The target is the Colicin D immunity protein domain-containing protein from Companilactobacillus, and the binder is a 92-residue minibinder.

Target sequence: MIINEVLNSEEINFLEEHISNVNYNRELTSDEFEDFYSKVEDLYTLQGFDESYDLNDIGKAAEPIIDKLAKY

Starting design of the binder: SKYSREERKRLLREFEREYGKDPREAVVKAMKEIRGKKYSLEELKELLEEAKAVMEAFAEENGVSLDSSKKSLYRNLVGFVKRLVEKAERNQ

Structure prediction before any mutation:
Amino acid sequence: MIINEVLNSEEINFLEEHISNVNYNRELTSDEFEDFYSKVEDLYTLQGFDESYDLNDIGKAAEPIIDKLAKY
Amino acid sequence: SKYSREERKRLLREFEREYGKDPREAVVKAMKEIRGKKYSLEELKELLEEAKAVMEAFAEENGVSLDSSKKSLYRNLVGFVKRLVEKAERNQ
């Protein structure tokens, strides 16, 4: 999988603000993809919710990315 | 509420046995597992009540003055299941 072929530039810009050391233009191994996917899930889990049980801006950006990536 | 104090304690112990005692690790593992499964709306509503019970039991055992970041992790689990309920309700 090449992330830039699956995600648009807005989604990649968001991920670059929050996750480091990811190559969006190279074919990833299954292990590399699972590691990346887990980092996006961690971002959502740890930073994606507010005090009222609702998605914050991080959660609103991360949720559709996770939904897209879950297919692969 | 749906669960007695003793039932909430049991649910917390079962959650900890399955996912671990560290709130960060346990919540991350639980959300990953839940995301990987298919649930009916009724199952999701029950899961939401269970998640609330676990959060309440953790807060009761550790008091209101405990590290708010650990309480916020269980709160995020509740928020996640709430999102799944909301999505399932839109698809009815």

All structures and all outcomes reported here, including every effect on binding, were computed, and none was measured.

The first design carried L73Q/N76Y, two mutations on helix 5 of the binder, and was compared with the starting design. It came out far behind in the prediction, and neither mutation was kept. Leu73 had made only slight contact with the target's Leu46. Asn76 had done more, with its side chain hydrogen-bonded to the backbone of the target's Thr45 and resting against Phe49. With Gln73 and Tyr76 in place, the model no longer settled on a confident arrangement, so no new contacts could be read. Tyr is much larger than Asn and may not have fitted the same space, but the two mutations were made together and their shares cannot be separated.

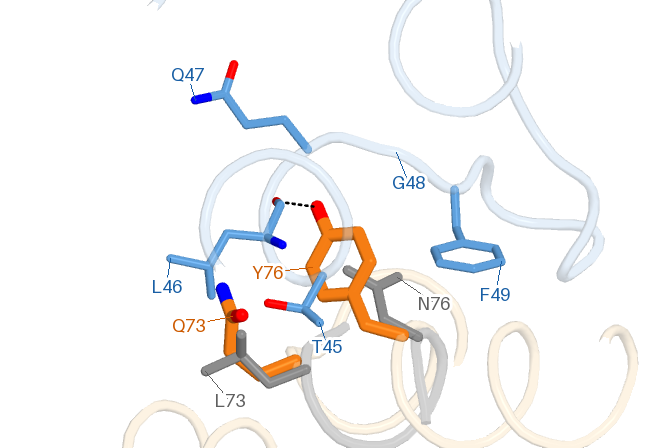
Close-up of L73Q/N76Y with the target's Thr45, Leu46, Gln47, Gly48 and Phe49; the old side chains are gray, the new ones orange and the target's residues blue. Each close-up shows one of several predicted models, with close polar atoms joined by dashes; the text counts only contacts that most of the models share.

The second design carried V78W, also on helix 5. In the prediction it came out far behind the best design so far, which remained the starting design. Val78 had sat against the target's Tyr53, a loop residue, as a small nonpolar side chain beside an aromatic ring. Trp is also nonpolar, but it is far bulkier, and the complex was no longer modelled with confidence. A likely reading is that the space beside Tyr53 could not take a side chain of that size without disturbing its surroundings.

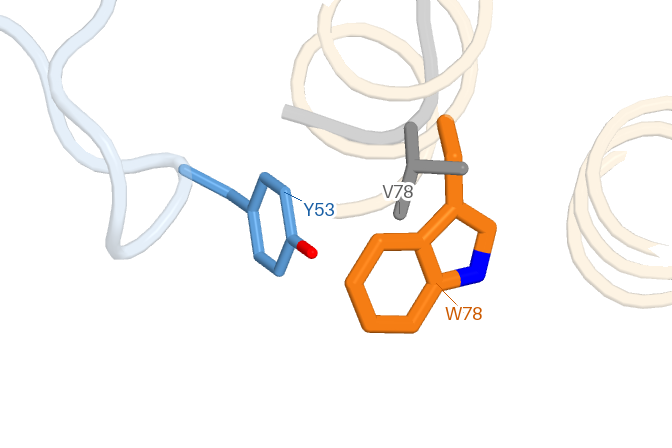
Close-up of V78W with the target's Tyr53.

The third design carried F80M, again on helix 5, and it came out behind in the prediction, though not by the widest margin. Phe80 had been in contact with two aromatic residues of the target, Tyr44 on a helix and Phe49 in the following loop. Met80 still touched both. Elsewhere, the binder's Arg35 exchanged its salt bridge with the target's Glu41 for one with Asp67. Because the direct contacts survived, the loss may reflect the missing aromatic ring, which Met cannot supply between two aromatic neighbors. Phe80 was retained.

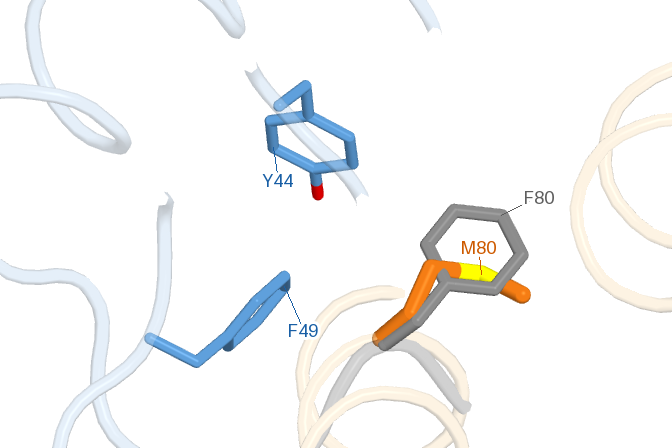
Close-up of F80M with the target's Tyr44 and Phe49.

The fourth design carried K87H, near the end of helix 5. It fell far behind the best design so far in the prediction. Lys87 had formed salt bridges with two acidic residues on the target, Glu63 and Asp67. His87 kept only a hydrogen bond to Glu63. The binder's Arg75 gained a hydrogen bond to the backbone of Asp50, while Phe80 lost its contact with Phe49. His is shorter than Lys and mostly uncharged at neutral pH, so it was probably a weaker partner for this acidic pair. Lys87 stayed.

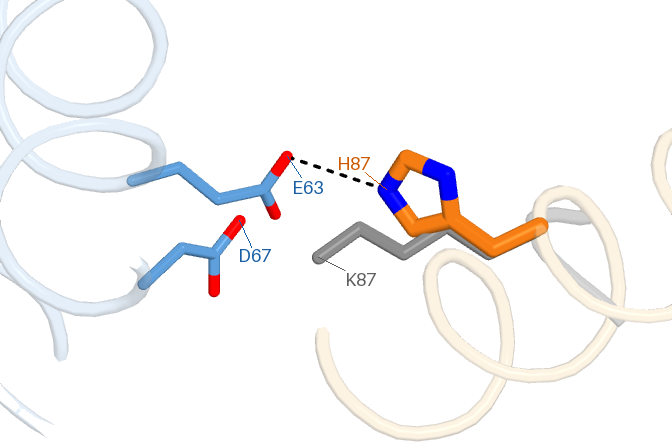
Close-up of K87H with the target's Glu63 and Asp67.

The fifth design carried V28D on helix 2, and the prediction placed it behind the best design so far. Val28 had lightly touched the target's Asp42, Thr45 and Leu46. Asp28 instead put a negative charge close to the negative charge of Asp42. Some contacts were gained around it: the binder's Arg24 formed a salt bridge with Asp42, and Arg75 reached Asp50. Others went, including Met31's contact with Tyr44 and both of Lys32's polar links, to Ser38 and Glu41. Repulsion between the two acids is a plausible cause, and the mutation was dropped.

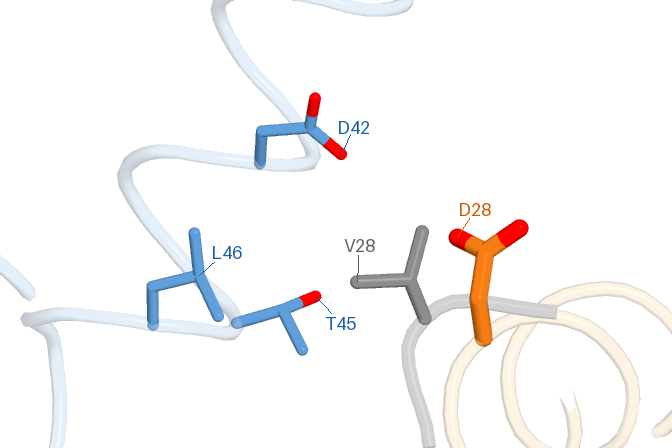
Close-up of V28D with the target's Asp42, Thr45 and Leu46.

The sixth design carried R75K on helix 5. It came out ahead in the prediction and became the best design so far, so Lys75 was present in every later design unless it was itself mutated. Arg75 had lain against the target's loop residues Glu51 and Tyr53. Lys75 kept both contacts, added one with Asp50, and hydrogen-bonded through its side chain to the backbone of Phe49 and Asp50. The positive charge was preserved beside an acidic loop, and the shorter, slimmer Lys side chain apparently suited that loop better than Arg did.

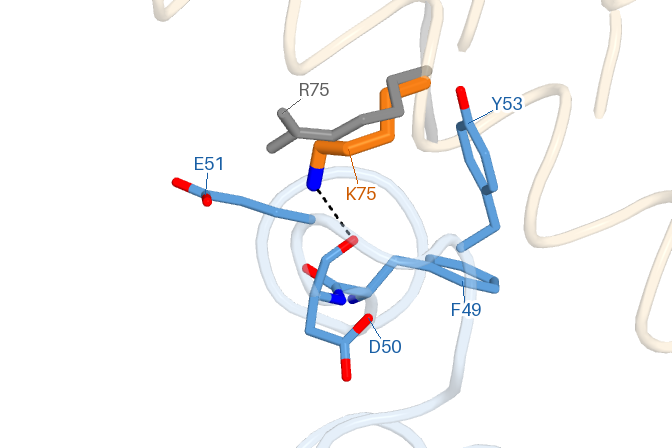
Close-up of R75K with the target's Phe49, Asp50, Glu51 and Tyr53.

The seventh design carried R83A on helix 5, and it came out far behind in the prediction. Arg83 had combined two roles, resting against the target's Leu55 and forming a salt bridge with Glu63. Ala has neither the length nor the charge for these, and the complex was not modelled with confidence once it was introduced. The simplest inference is that the binder needed the long, positively charged side chain here. Arg83 was restored.

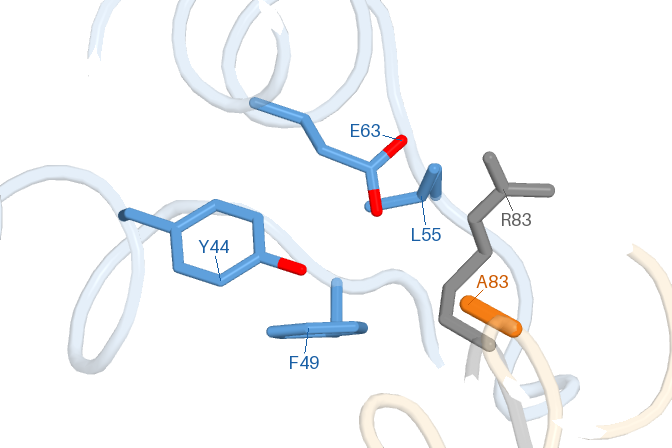
Close-up of R83A with the target's Tyr44, Phe49, Leu55 and Glu63.

The eighth design carried R35Q on helix 2. Its predicted rank was far below that of the best design so far. Arg35 had both touched the target's Glu41 and formed a salt bridge with it. Gln35 made only faint contact with Glu41 and Ile66. The binder's Met31 also lost its contact with Tyr44, although Arg83 gained one with Glu63. Gln is polar but uncharged, so the loss of the charge pair with Glu41 probably mattered. The design was not carried forward.

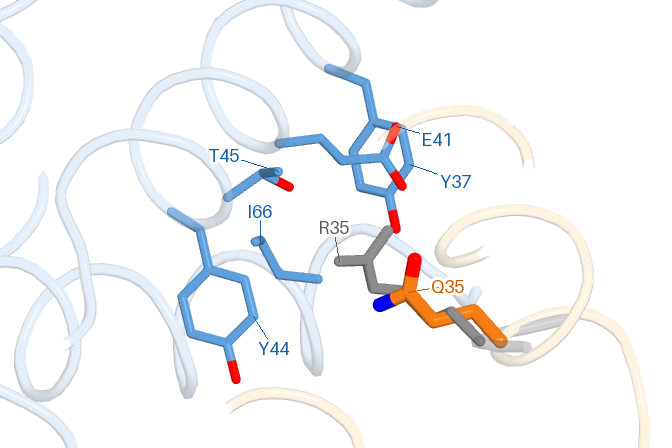
Close-up of R35Q with the target's Tyr37, Glu41, Tyr44, Thr45 and Ile66.

The ninth design carried G79R on helix 5, and in the prediction it came out far behind. Gly79 had only lightly touched the target's Phe49 and Tyr53. Arg79 formed salt bridges with Glu63 and Asp67, but the binder shifted on the target as it did so. Lys32 lost its salt bridge with Glu41, Arg35 its packing against that same residue, and Met55 its contact with Tyr53. A large side chain in place of one with none probably forced the shift, and the new charge pairs did not make up for it. Gly79 was kept.

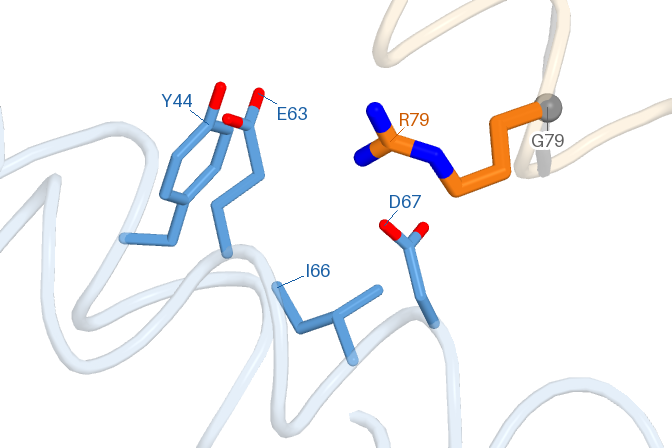
Close-up of G79R, with the old binder laid onto the new pose, and the target's Tyr44, Glu63, Ile66 and Asp67.

The tenth design carried R24M/R83Q, one mutation on helix 2 and one on helix 5. It came out far behind the best design so far in the prediction. Met24 still sat against the target's Leu46, as Arg24 had. Gln83 still touched Leu55 but no longer had the salt bridge with Glu63. Two neighboring contacts also disappeared, Met31 with Tyr44 and Lys32 with Glu41. The missing charge at position 83 is a reasonable suspect, in keeping with R83A, but this pair does not clear R24M of blame. Both mutations were discarded.

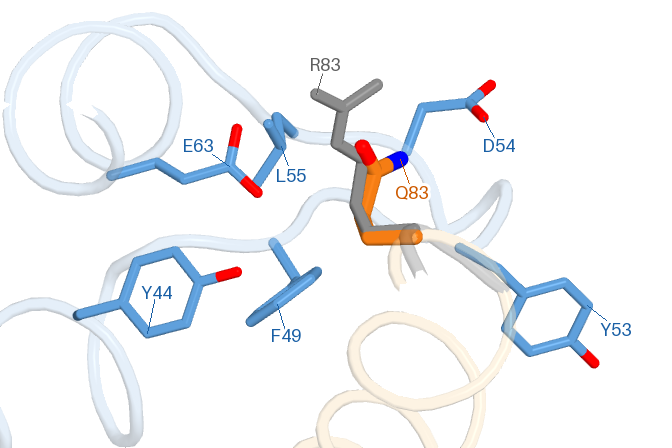
Close-up of R83Q with the target's Tyr44, Phe49, Tyr53, Asp54, Leu55 and Glu63.

The eleventh design carried M55G/R83A, on helices 3 and 5. It too landed far behind in the prediction. Met55 had rested against the target's Tyr53, and Arg83 had held Leu55 and Glu63. Both replacements removed most of a side chain, and no confident arrangement of the complex was found. R83A alone had already been enough for a large predicted loss, so this design says little about what Met55 contributes. Neither mutation was adopted.

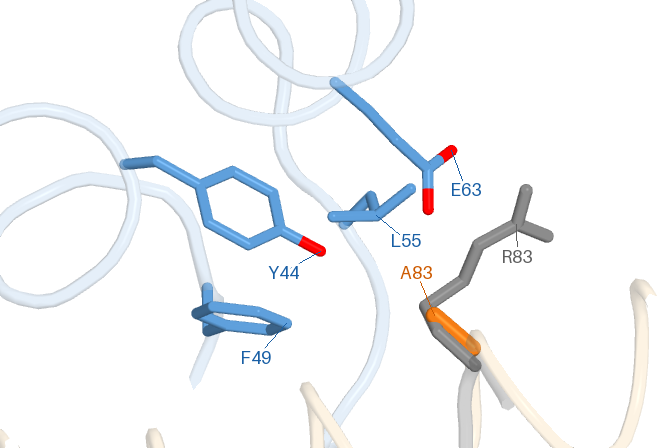
Close-up of R83A with the target's Tyr44, Phe49, Leu55 and Glu63.

The twelfth design carried K75M, returning to the position on helix 5 already changed from Arg to Lys. It came out behind in the prediction. Met75 kept contact with the target's Glu51 and Tyr53 but lost the one with Asp50, along with the hydrogen bonds to the backbone of Phe49 and Asp50. Met is similar in length to Lys but has no charge and cannot replace those bonds, which probably explains the drop. Lys75 remained in the best design so far.

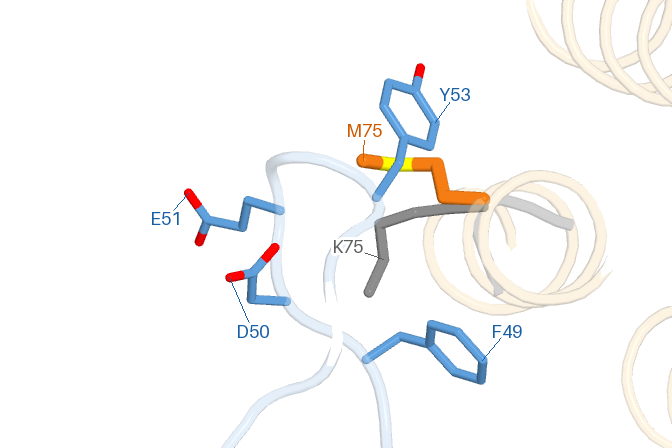
Close-up of K75M with the target's Phe49, Asp50, Glu51 and Tyr53.

The thirteenth design carried R35Y on helix 2 and came out far behind in the prediction. The salt bridge between Arg35 and the target's Glu41 was lost. Tyr35 turned to other partners, touching Ile66 and hydrogen-bonding to Asp67, while Lys75 lost its contact with Asp50. Like Gln at this position, Tyr carries no positive charge to pair with Glu41, and its new contacts evidently did not compensate. Arg35 was left in place.

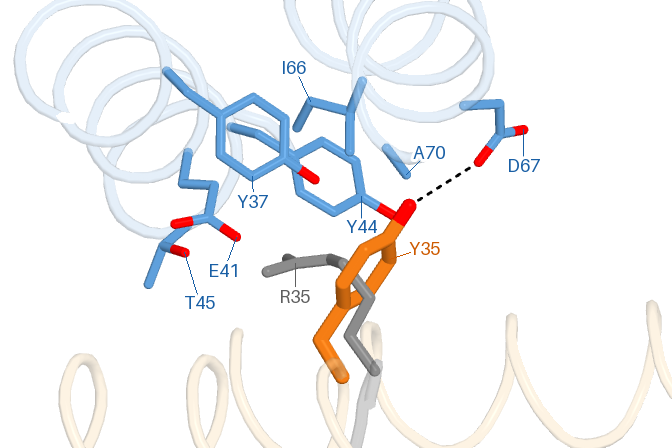
Close-up of R35Y with the target's Tyr37, Glu41, Tyr44, Thr45, Ile66, Asp67 and Ala70.

The fourteenth design carried N76S on helix 5, and the prediction again put it far behind. Ser76 preserved the hydrogen bond to the backbone of the target's Thr45 and touched that residue, but the contact with Phe49 was gone. Around it, Arg24 left Leu46 for a salt bridge with Asp42, Arg35 no longer packed against Glu41, and Lys75 lost its bond to the backbone of Phe49. Ser is smaller than Asn and may simply have been too short to serve both Thr45 and Phe49. The best design so far kept Asn76.

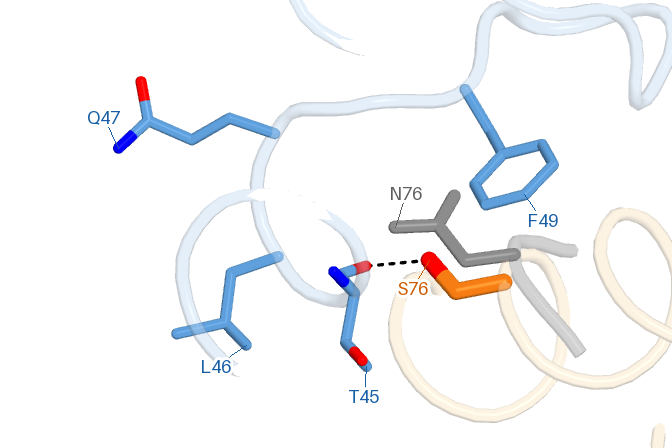
Close-up of N76S with the target's Thr45, Leu46, Gln47 and Phe49.

The fifteenth design carried N76L/K87F, both on helix 5. It came out far behind the best design so far in the prediction. Asn76 had been bonded to the backbone of Thr45 and in contact with Phe49, and Lys87 had held a salt bridge with Asp67. Leu cannot form the first link through its side chain, nor Phe the second, and the complex lost its confident pose. Which replacement did more harm cannot be told from the pair. Neither was retained.

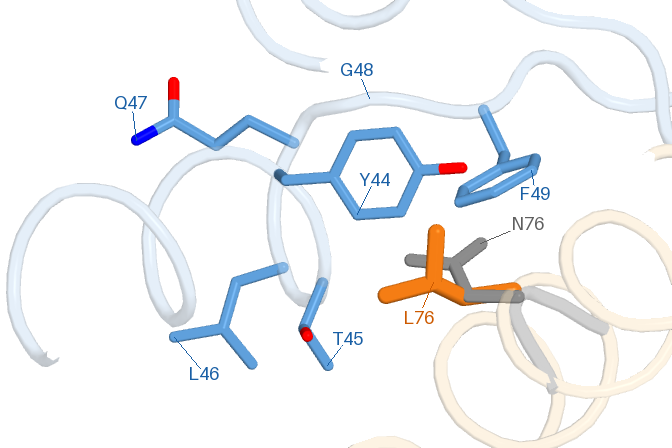
Close-up of N76L, with the variant laid onto the earlier design's pose, and the target's Tyr44, Thr45, Leu46, Gln47, Gly48 and Phe49.

The sixteenth design carried K32R/K82E, on helices 2 and 5. In the prediction it came out far behind, with the binder sitting differently on the target. Lys32 had bridged to Glu41, whereas Arg32 bridged to Asp42. Lys82 had bridged to Asp54 in the target's loop, and Glu82 found no lasting partner. K32R kept its positive charge while K82E reversed one near an acidic residue, so K82E looks the likelier source of trouble, though the pair leaves this unproven. Both positions went back to Lys.

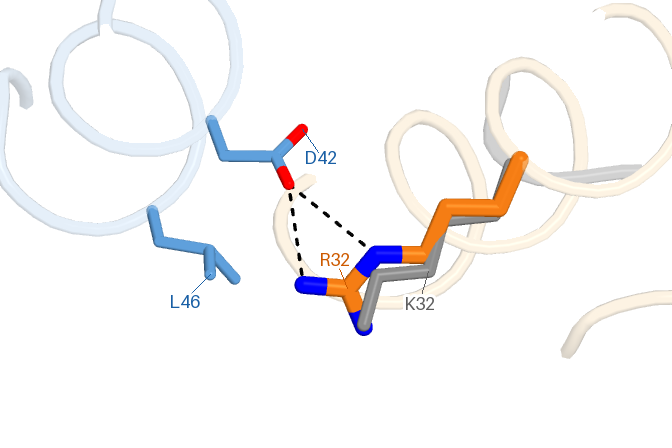
Close-up of K32R, with the old binder laid onto the new pose, and the target's Asp42 and Leu46.

The seventeenth design carried K82M/R83L, neighboring mutations on helix 5, and came out far behind in the prediction. Together they removed two positive charges, one paired with the target's Asp54 and the other with Glu63. Arg83's contact with Leu55 could not be traced either, since the complex was not modelled with confidence. Met and Leu are nonpolar and cannot pair with acids, which is the probable reason for the loss, but the pair does not divide it between them. The design was set aside.

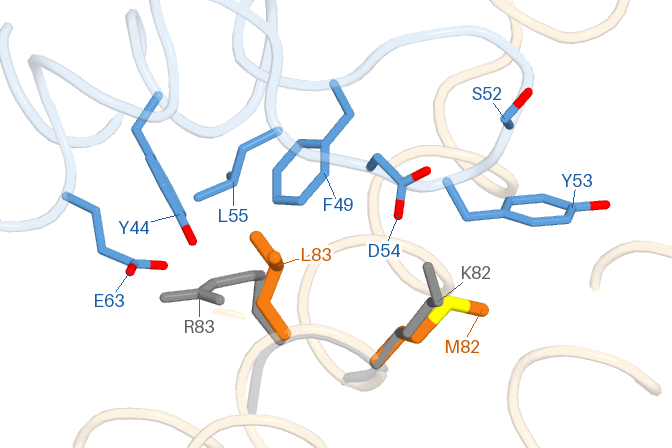
Close-up of K82M/R83L, with the variant laid onto the earlier design's pose, and the target's Tyr44, Phe49, Ser52, Tyr53, Asp54, Leu55 and Glu63.

The eighteenth design carried M31S/V78F, on helices 2 and 5. It came out ahead in the prediction, and both mutations were carried forward in the new best design so far. Met31 had rested against the target's Tyr44 and Thr45, and Ser31 instead formed a hydrogen bond to Thr45. Phe78 stayed against Tyr53, as Val78 had. Lys32 moved its salt bridge from Glu41 to Asp42, and Lys87 gained contact with Glu63. A small polar residue beside Thr45 and an aromatic one beside Tyr53 are both chemically sensible, but the gain belongs to the pair.

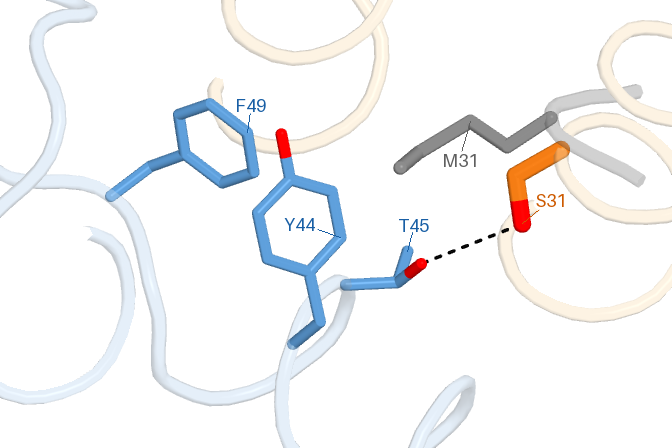
Close-up of M31S with the target's Tyr44, Thr45 and Phe49.

The nineteenth design carried K71Y on helix 4. It came out level with the best design so far in the prediction, so Lys71 was kept. Lys71 had made only slight contact with the target's Glu51, and Tyr71 made equally slight contact with Tyr53. Lys75 regained a hydrogen bond to the backbone of Asp50. With so little touching the target at position 71 before or after, a small effect is unsurprising.

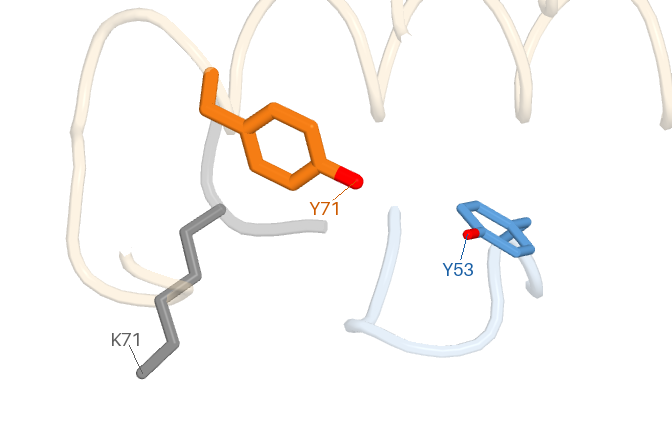
Close-up of K71Y, with the old binder laid onto the new pose, and the target's Tyr53.

The best design overall was therefore the one carrying R75K/M31S/V78F relative to the start, and it came out ahead of the starting design in the prediction.

Final design of the binder: SKYSREERKRLLREFEREYGKDPREAVVKASKEIRGKKYSLEELKELLEEAKAVMEAFAEENGVSLDSSKKSLYKNLFGFVKRLVEKAERNQ

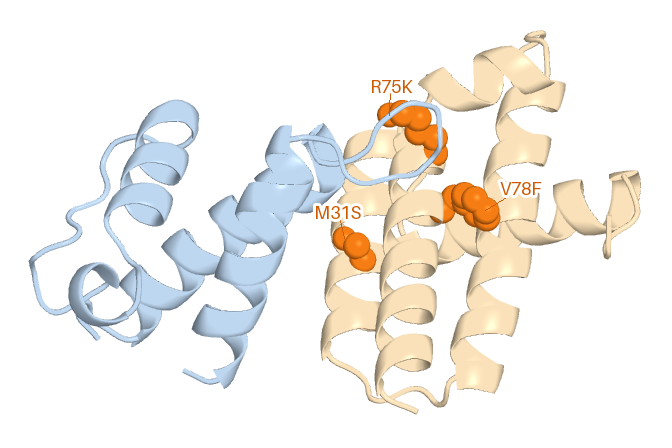
The whole final complex, with the target in pale blue, the binder in pale orange and the side chains that differ from the start as orange spheres.

The predictions favor a binder that answers this target's acidic surface with well-placed positive charges. On helix 5, Arg83 served Glu63 and Leu55 together, and every design that replaced it fell far behind, including the one that changed nothing else. Lys87 faced Glu63 and Asp67, and His was a poor substitute. On helix 2, Arg35 paired with Glu41, and neither Gln nor Tyr could stand in for it. Position 75, beside the loop from Phe49 to Tyr53, favored Lys over both Arg and Met. Lys32 and Lys82 also paired with acids, but they were changed only alongside other mutations, so their individual worth is less certain.

Between these charges, the target offers aromatic and polar spots that call for a close fit. Phe80 was preferred to Met between Tyr44 and Phe49. Beside Tyr53, position 78 did poorly with Trp, while Phe was part of a successful pair. Asn76 suited the backbone of Thr45 and the ring of Phe49, and even the modest change to Ser was costly. Ser31 may help through Thr45, although it was tested only together with V78F.

The predictions advise against an acidic side chain at position 28, near Asp42, and against a bulky one at Gly79, where new salt bridges came with a shifted pose and lost contacts. They also advise against trading the charges at positions 35, 83 and 87 for neutral side chains. Position 71 appears tolerant, at least of Tyr. The roles of Arg24, Met55 and Leu73 remain open, because each was changed only in company with another residue.